# Editing a minibinder against a DOMON-like domain

The target was a DOMON-like domain-containing protein from Cyanophyceae, possibly a single domain of it, and the binder was a 65-residue minibinder.

Target sequence: MRSHTFSLQPFKPVNIDLQITGEVARENHILTVHYILKGDLNKIELPPTEKNPNRKDGLWETTCFEFFLGRHYSSHYWEFNLSPGGDWNVYRFEDYRKTMELENSVHSLPFNVLRDSNALFLGLELDLHELDTTVNENFDISITTVIKQKDGDISYWAVEHCGKEADFHLRDSFLFYV

Starting binder: MEEVRRKLDKLIEENGLTLVHEDEDFIELEFNEDDPDIDRLEVFREFHDIFREFRRDREEERARQ

In silico complex, binder last:
Amino acid sequence: MRSHTFSLQPFKPVNIDLQITGEVARENHILTVHYILKGDLNKIELPPTEKNPNRKDGLWETTCFEFFLGRHYSSHYWEFNLSPGGDWNVYRFEDYRKTMELENSVHSLPFNVLRDSNALFLGLELDLHELDTTVNENFDISITTVIKQKDGDISYWAVEHCGKEADFHLRDSFLFYV
Amino acid sequence: MEEVRRKLDKLIEENGLTLVHEDEDFIELEFNEDDPDIDRLEVFREFHDIFREFRRDREEERARQ
């Protein structure tokens, strides 16, 4: 099993007290990602719980947990989006921001949420076989989060920001080898 | 599945939780009150383990069909 703990940093300083931490781990073909969002959550726009959670485009326009998964010896990667309300999506890319398509081989993206007034915990398990991968294949992972405040400010959080602007797709930021 | 359901129900009762949503792919729990004696990270880890057990049981059922 390969495991990494993380602490995300905003691209620019934010004027609220937030911490985003967690763990990403792989055992065989199972990838697990845990996010812990702590702080004054009443200042954050959190999508409400969906009655019928589903695949949905545009989740990054508000608070959204994300991770990126790149094939280690390739420019090919996926972007995973997880809404606290239960909606999700998976996109695949042939290269940096190129040939973005829905990953139709993924029919569900299971995750669970536990929340209170000052913390939100999100846990995801992904079977890598759903991505037409092999157990011997290795990946580079980036963990990111978009935070929208109720006042409208948006901040972009990652383990490392590698560009002049916030840009989660930059491959140099995929720091976790699994 | 009955054992995994019992584990979830026990977690909810022992930690003062509310079941906000439950379906095949998404389960949400919420704390009712701010109890400083509850280790929230431990509750989350136990919750996630239970969630993984639900997923594993459903996959086994589909494989038998």

The site comprised the target's strand from Phe111 to Asp116, neighbouring strands bearing His34 and Phe121, and loops around Pro53 and Gly85. The binder's second strand paired with the Phe111 strand, while its second helix lay across the sheet. All structures and outcomes here were computed predictions, untested by experiment.

## The strands and the middle of the helix

The first round changed binder Phe26 to Val and Asp34 to Ser. Phe26, on the second strand, had rested against target Pro53, Gly85, Gly86, Phe111 and Val113; loop residue Asp34 had sat near the like-charged target Asp116. Predicted binding worsened. Val26 kept only Phe111, and Ser34 made no lasting contact. Valine was probably too short to reach the target's loops.

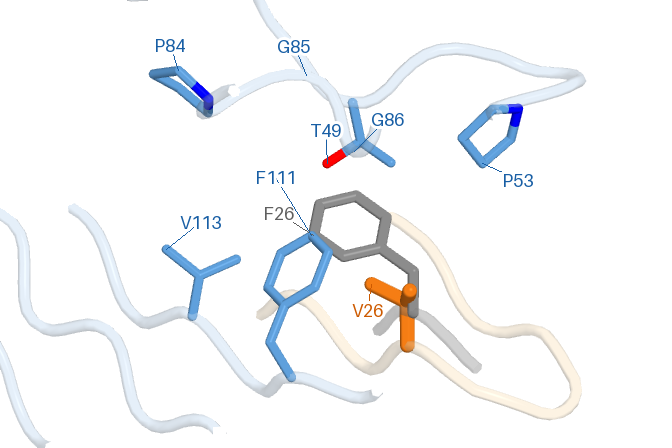
Phe26 to Val near target Pro53, Gly85 and Phe111, with the old side chain gray, the new one orange and target residues blue. Only one of the repeated predictions is pictured each time, with dashes for its possible hydrogen bonds; the text counts only contacts that most of the models share.

Next came Asp34 to Arg, beside target Asp116, and Phe44 to Leu, in the helix, where the ring had covered target His34, Leu114, Phe121, Leu122 and Gly123. The computed verdict was strongly unfavorable. Arg34 hydrogen-bonded to target Ser117, but Leu44 retained only Leu114 and Phe121, suggesting that this broad patch needed a larger side chain.

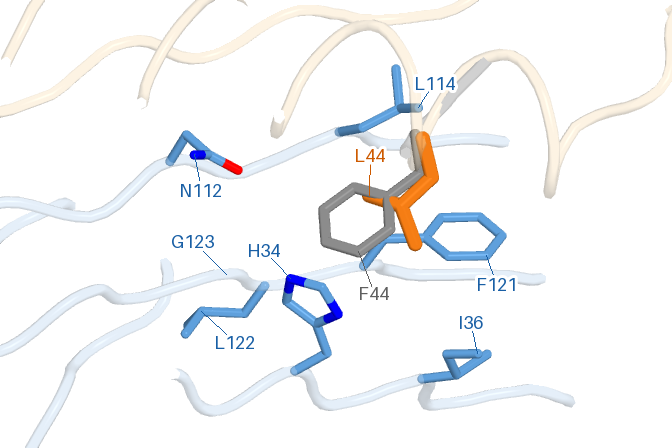
Phe44 to Leu among target His34, Leu114 and Phe121.

The third round changed His21 to Thr, Asp23 to Glu and Asp25 to Glu, in the first strand and following loop. On the target, His21 had touched Thr49, Lys51 and Pro53, Asp23 had grazed Pro53, and Asp25 had met Pro110 and the Phe111 backbone. Per the model, the edits lowered affinity. Glu23 reached target Pro53 and Glu25 traded Pro110 for Ser108, but Thr21 kept only Thr49, perhaps the greater cost.

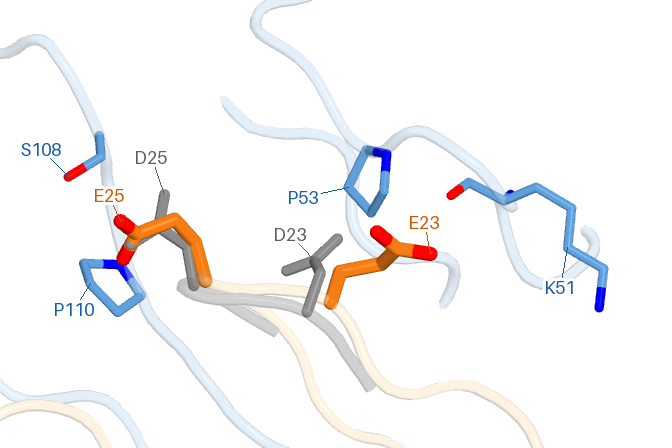
Asp25 to Glu and Asp23 to Glu near target Pro53, Ser108 and Pro110.

In the helix, Phe47 to Tyr was paired with His48 to Lys. Phe47 had leaned on target Asn112 and Leu114; His48 had hydrogen-bonded to target His34 and Asn112 and touched Gly123 and Leu124. Compared with the best design so far, still the start, the pair produced looser predicted binding. Tyr47 bonded to the target's Val113 backbone, while Lys48 kept only the His34 bond. A flexible, charged lysine may have fitted poorly.

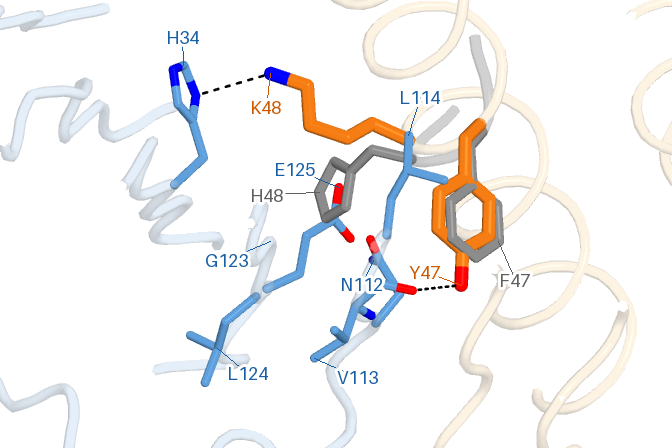
His48 to Lys and Phe47 to Tyr near target His34, Asn112 and Val113.

The fifth round changed Ile27 to Leu and Phe47 to Gln. Ile27 had paired with the backbone of target Val113, and Phe47 had covered target Asn112 and Leu114. Modelled binding improved over the best design so far, and both edits were carried forward. The Leu27 backbone bonded to target Phe111 as well as Val113, and Gln47 hydrogen-bonded to target Asn112 and the Val113 backbone. An amide plausibly suited these polar groups better than a ring, though neither edit was tested alone.

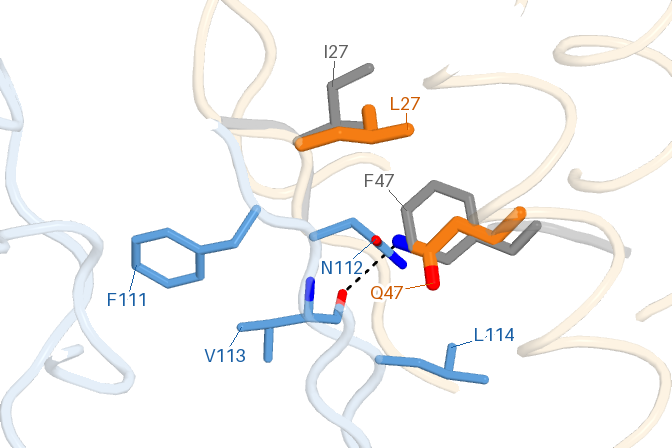
Phe47 to Gln and Ile27 to Leu along target Phe111 to Leu114.

## The loops and neighbouring contacts

Val20 to Lys and Asp25 to Asn followed. Val20 had touched target Thr49, and Asp25 had bonded to target Phe111, backbone to backbone. Predicted binding held, and the edits were not kept. Lys20 only brushed Thr49, suggesting a minor contact, while Asn25 preserved a bond that needed no particular side chain.

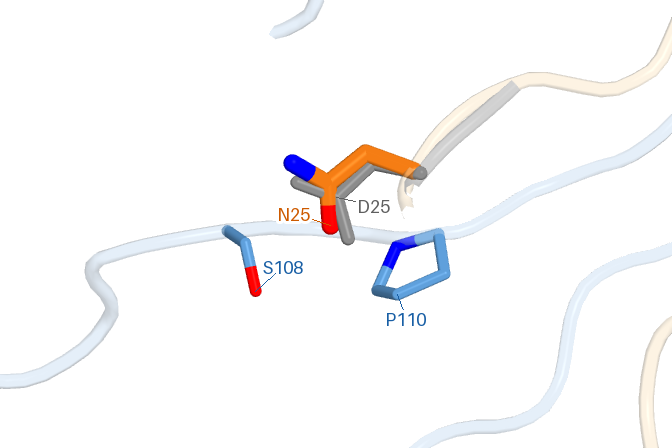
Asp25 to Asn near target Ser108 and Pro110.

The seventh round changed Phe31 to Gln and Glu33 to Gly. Phe31, on the second strand, had lain against target Leu114 and Asp116 and paired with Arg115; loop residue Glu33 had no stable partner. The model's verdict was unfavorable. Gln31 kept only the backbone bond. Lost ring packing was a likely cause, although glycine may also have loosened the loop.

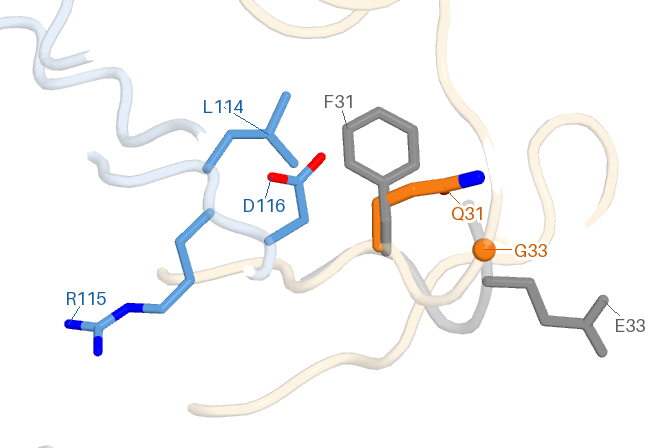
Phe31 to Gln and Glu33 to Gly near target Leu114, Arg115 and Asp116.

Then came Asp23 to Tyr, Phe44 to Ala and Phe51 to Lys. Asp23 had skimmed target Pro53, Phe44 had filled its broad patch, and Phe51, further along the helix, had covered target Pro110, Phe111 and Asn112. According to the model, affinity fell sharply. Tyr23 gained target Asn52 and Pro53, but Ala44 kept only Phe121 and Lys51 scarcely reached the target. Removing both helix rings probably outweighed the gain.

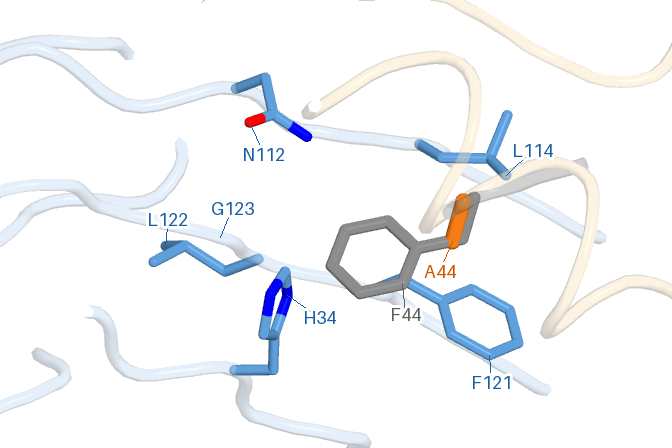
Phe44 to Ala among target His34, Leu114 and Phe121.

The ninth round changed Asp25 to Met, at the backbone bond with target Phe111, and Gln47 to Ile, at the hydrogen bonds with target Asn112 and Val113. Against the best design so far, this produced much looser predicted binding. Met25 reached target Trp88 and Ser108, and Ile47 touched Asn112 and Leu114 without hydrogen bonding. This supported the inference that glutamine's polar contacts mattered.

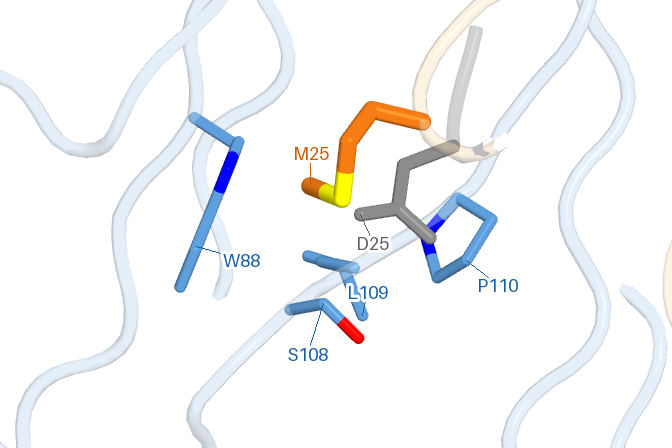
Asp25 to Met near target Trp88 and Ser108.

The tenth round changed Glu22 to Met, Asp34 to Pro and His48 to Thr. Glu22, on the first strand, had no lasting contact. Asp34 had bonded to target Ser117 near Asp116, and His48 had bonded to target Asn112 while touching His34, Gly123 and Leu124. Computed binding improved, and all three edits were carried forward. Thr48 kept just the Asn112 bond; Met22 and Pro34 had no steady partners. Contacts alone did not explain the gain, though proline may have stiffened the loop while relieving charge repulsion.

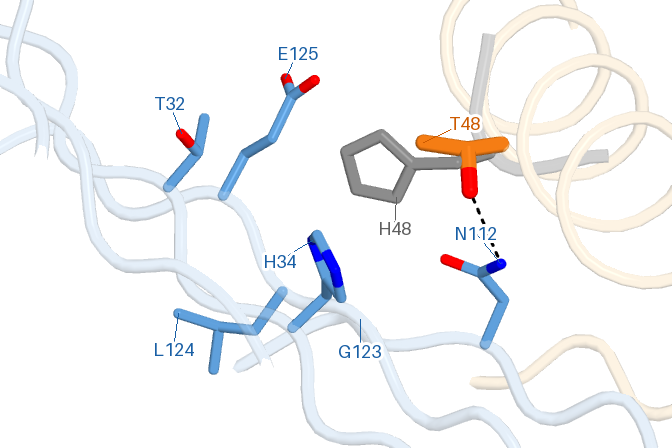
His48 to Thr near target His34, Asn112 and Gly123.

## The paired strand and the helix beside it

Leu29 to Glu was tried with Phe31 to Val. Leu29 had formed backbone bonds with target Val113 and Arg115, while Phe31 had paired with Arg115 and covered target Leu114 and Asp116. Predicted binding worsened greatly. The model could not place the binder reliably, so no new contacts could be read. A charge at a hydrophobic position, together with the lost ring, may have destabilized the strand.

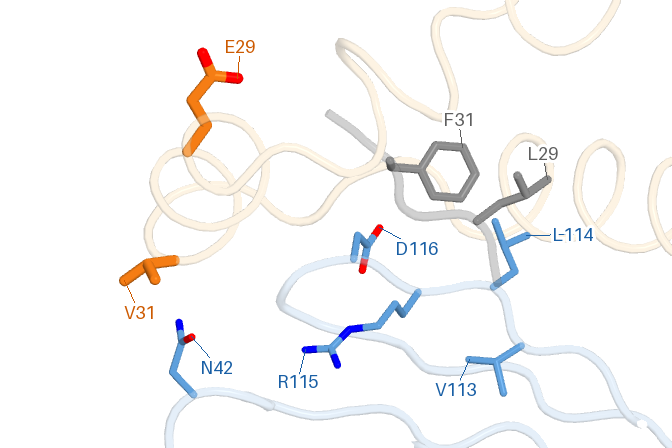
Phe31 to Val and Leu29 to Glu, laid onto the earlier design's pose, beside target Val113 to Asp116.

The twelfth round changed Phe31 to Tyr, Phe44 to Leu and Arg52 to Thr. Both rings had touched target Leu114 within their respective patches, and Arg52 had formed a salt bridge with target Glu125. The predicted verdict was unfavorable. Tyr31 preserved its contacts, Leu44 lost target Leu114 and Gly123, and Thr52 met Glu125 with a hydrogen bond instead. Reduced packing, the lost charge pair, or both could have been responsible.

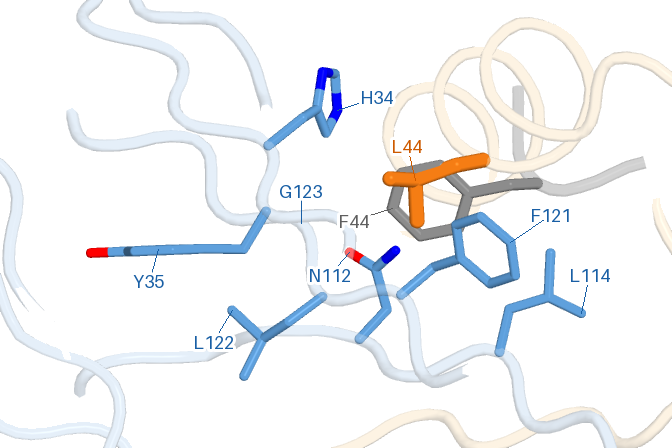
Phe44 to Leu near target His34, Leu114, Phe121 and Gly123.

Next were Glu28 to Val and Phe51 to Tyr. Glu28 had bonded to target Thr49 and touched Val113; Phe51 had spanned target Pro110 to Asn112. Per the model, affinity was essentially unaltered, and neither edit was kept. Val28 retained Val113, and Tyr51 lost Pro110. A new salt bridge between binder Glu30 and target Arg115 may have offset the losses.

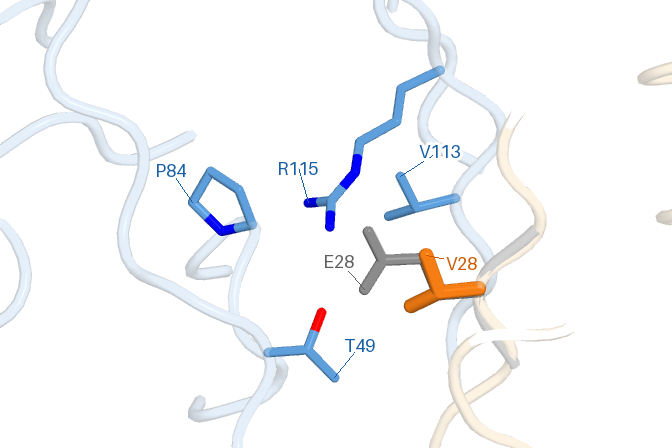
Glu28 to Val near target Thr49, Val113 and Arg115.

The fourteenth round changed Leu17 to Ala, Glu30 to Asp and Phe51 to Trp. Leu17, on the first strand, had grazed target Leu114, Glu30 had touched target Arg115, and Phe51 had covered target Pro110 to Asn112. Compared with the best design so far, these produced far looser modelled binding. Asp30 and Trp51 kept their partners, but binder Phe31 lost target Asp116 and binder Phe44 lost target His34. A cavity left by alanine, or tryptophan's bulk, might have shifted the packing.

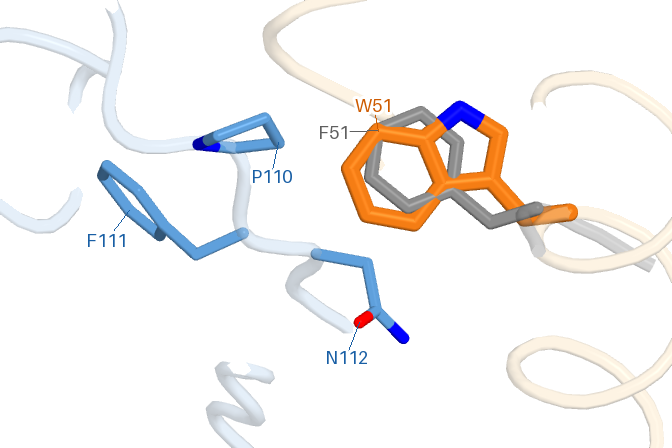
Phe51 to Trp against target Pro110, Phe111 and Asn112.

The fifteenth round changed Asp25 to Asn, Phe26 to Tyr and Leu27 to Ile. Asp25 had paired with target Phe111, Leu27 with Phe111 and Val113, and Phe26 had reached the target's Pro53 and Gly85 loops. Predicted binding held steady, and the edits were not kept. Tyr26 retained the ring's contacts and bonded to the target's Pro84 backbone, while Ile27 kept both pairings and touched target Asn112. This hinted that Gln47 had contributed more than Leu27 in the fifth round.

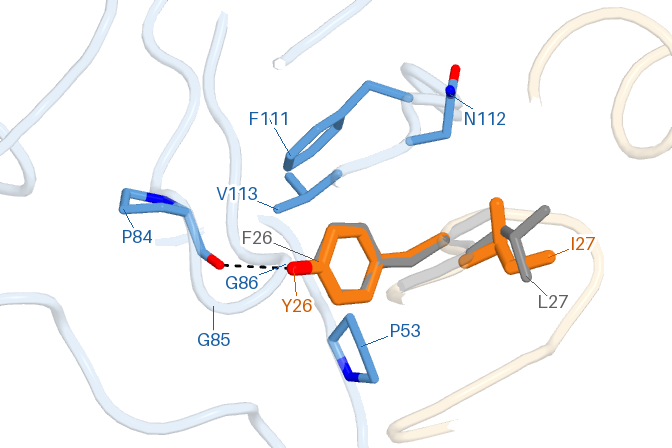
Phe26 to Tyr and Leu27 to Ile near target Pro53, Pro84, Phe111 and Val113.

## The whole interface

The overall best design came from the tenth round, with predicted binding far better than the start. It carried Glu22 to Met, Ile27 to Leu, Asp34 to Pro, Phe47 to Gln and His48 to Thr.

Final binder: MEEVRRKLDKLIEENGLTLVHMDEDFLELEFNEPDPDIDRLEVFREQTDIFREFRRDREEERARQ

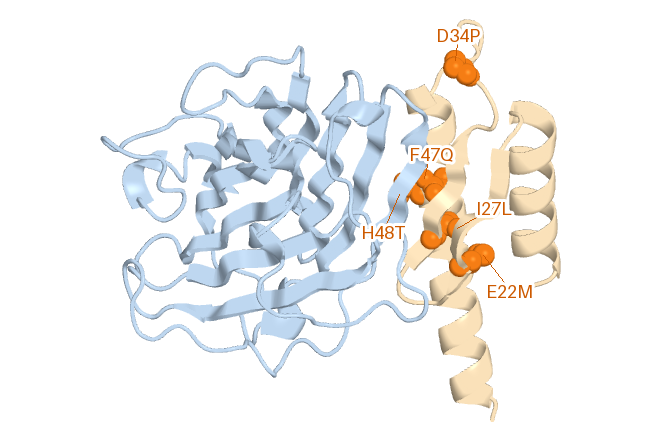
The final complex, with the target pale blue, the binder pale orange and side chains that differ from the start as orange spheres.

The predictions favored a binder whose residues 25 to 31 paired, backbone to backbone, with target Phe111 to Arg115, supported by aromatic rings at binder positions 26, 31, 44 and 51. Tyrosine appeared tolerable at 26 and 51, whereas every variant that shrank Phe44 fared worse. Near target Asn112, they favored neutral hydrogen-bonding side chains, as in binder Gln47 and Thr48. The best design also had proline at 34 and salt bridges from binder Arg40 and Arg52 to target Asp116 and Glu125, respectively.

Because edits always came in groups, single-position lessons remained inferences. Within that limit, the predictions argued against replacing the binder's four rings with smaller or charged side chains, putting a hydrophobic residue at 47, adding charge at 29 or 48, or combining a trimmed Leu17 with tryptophan at 51.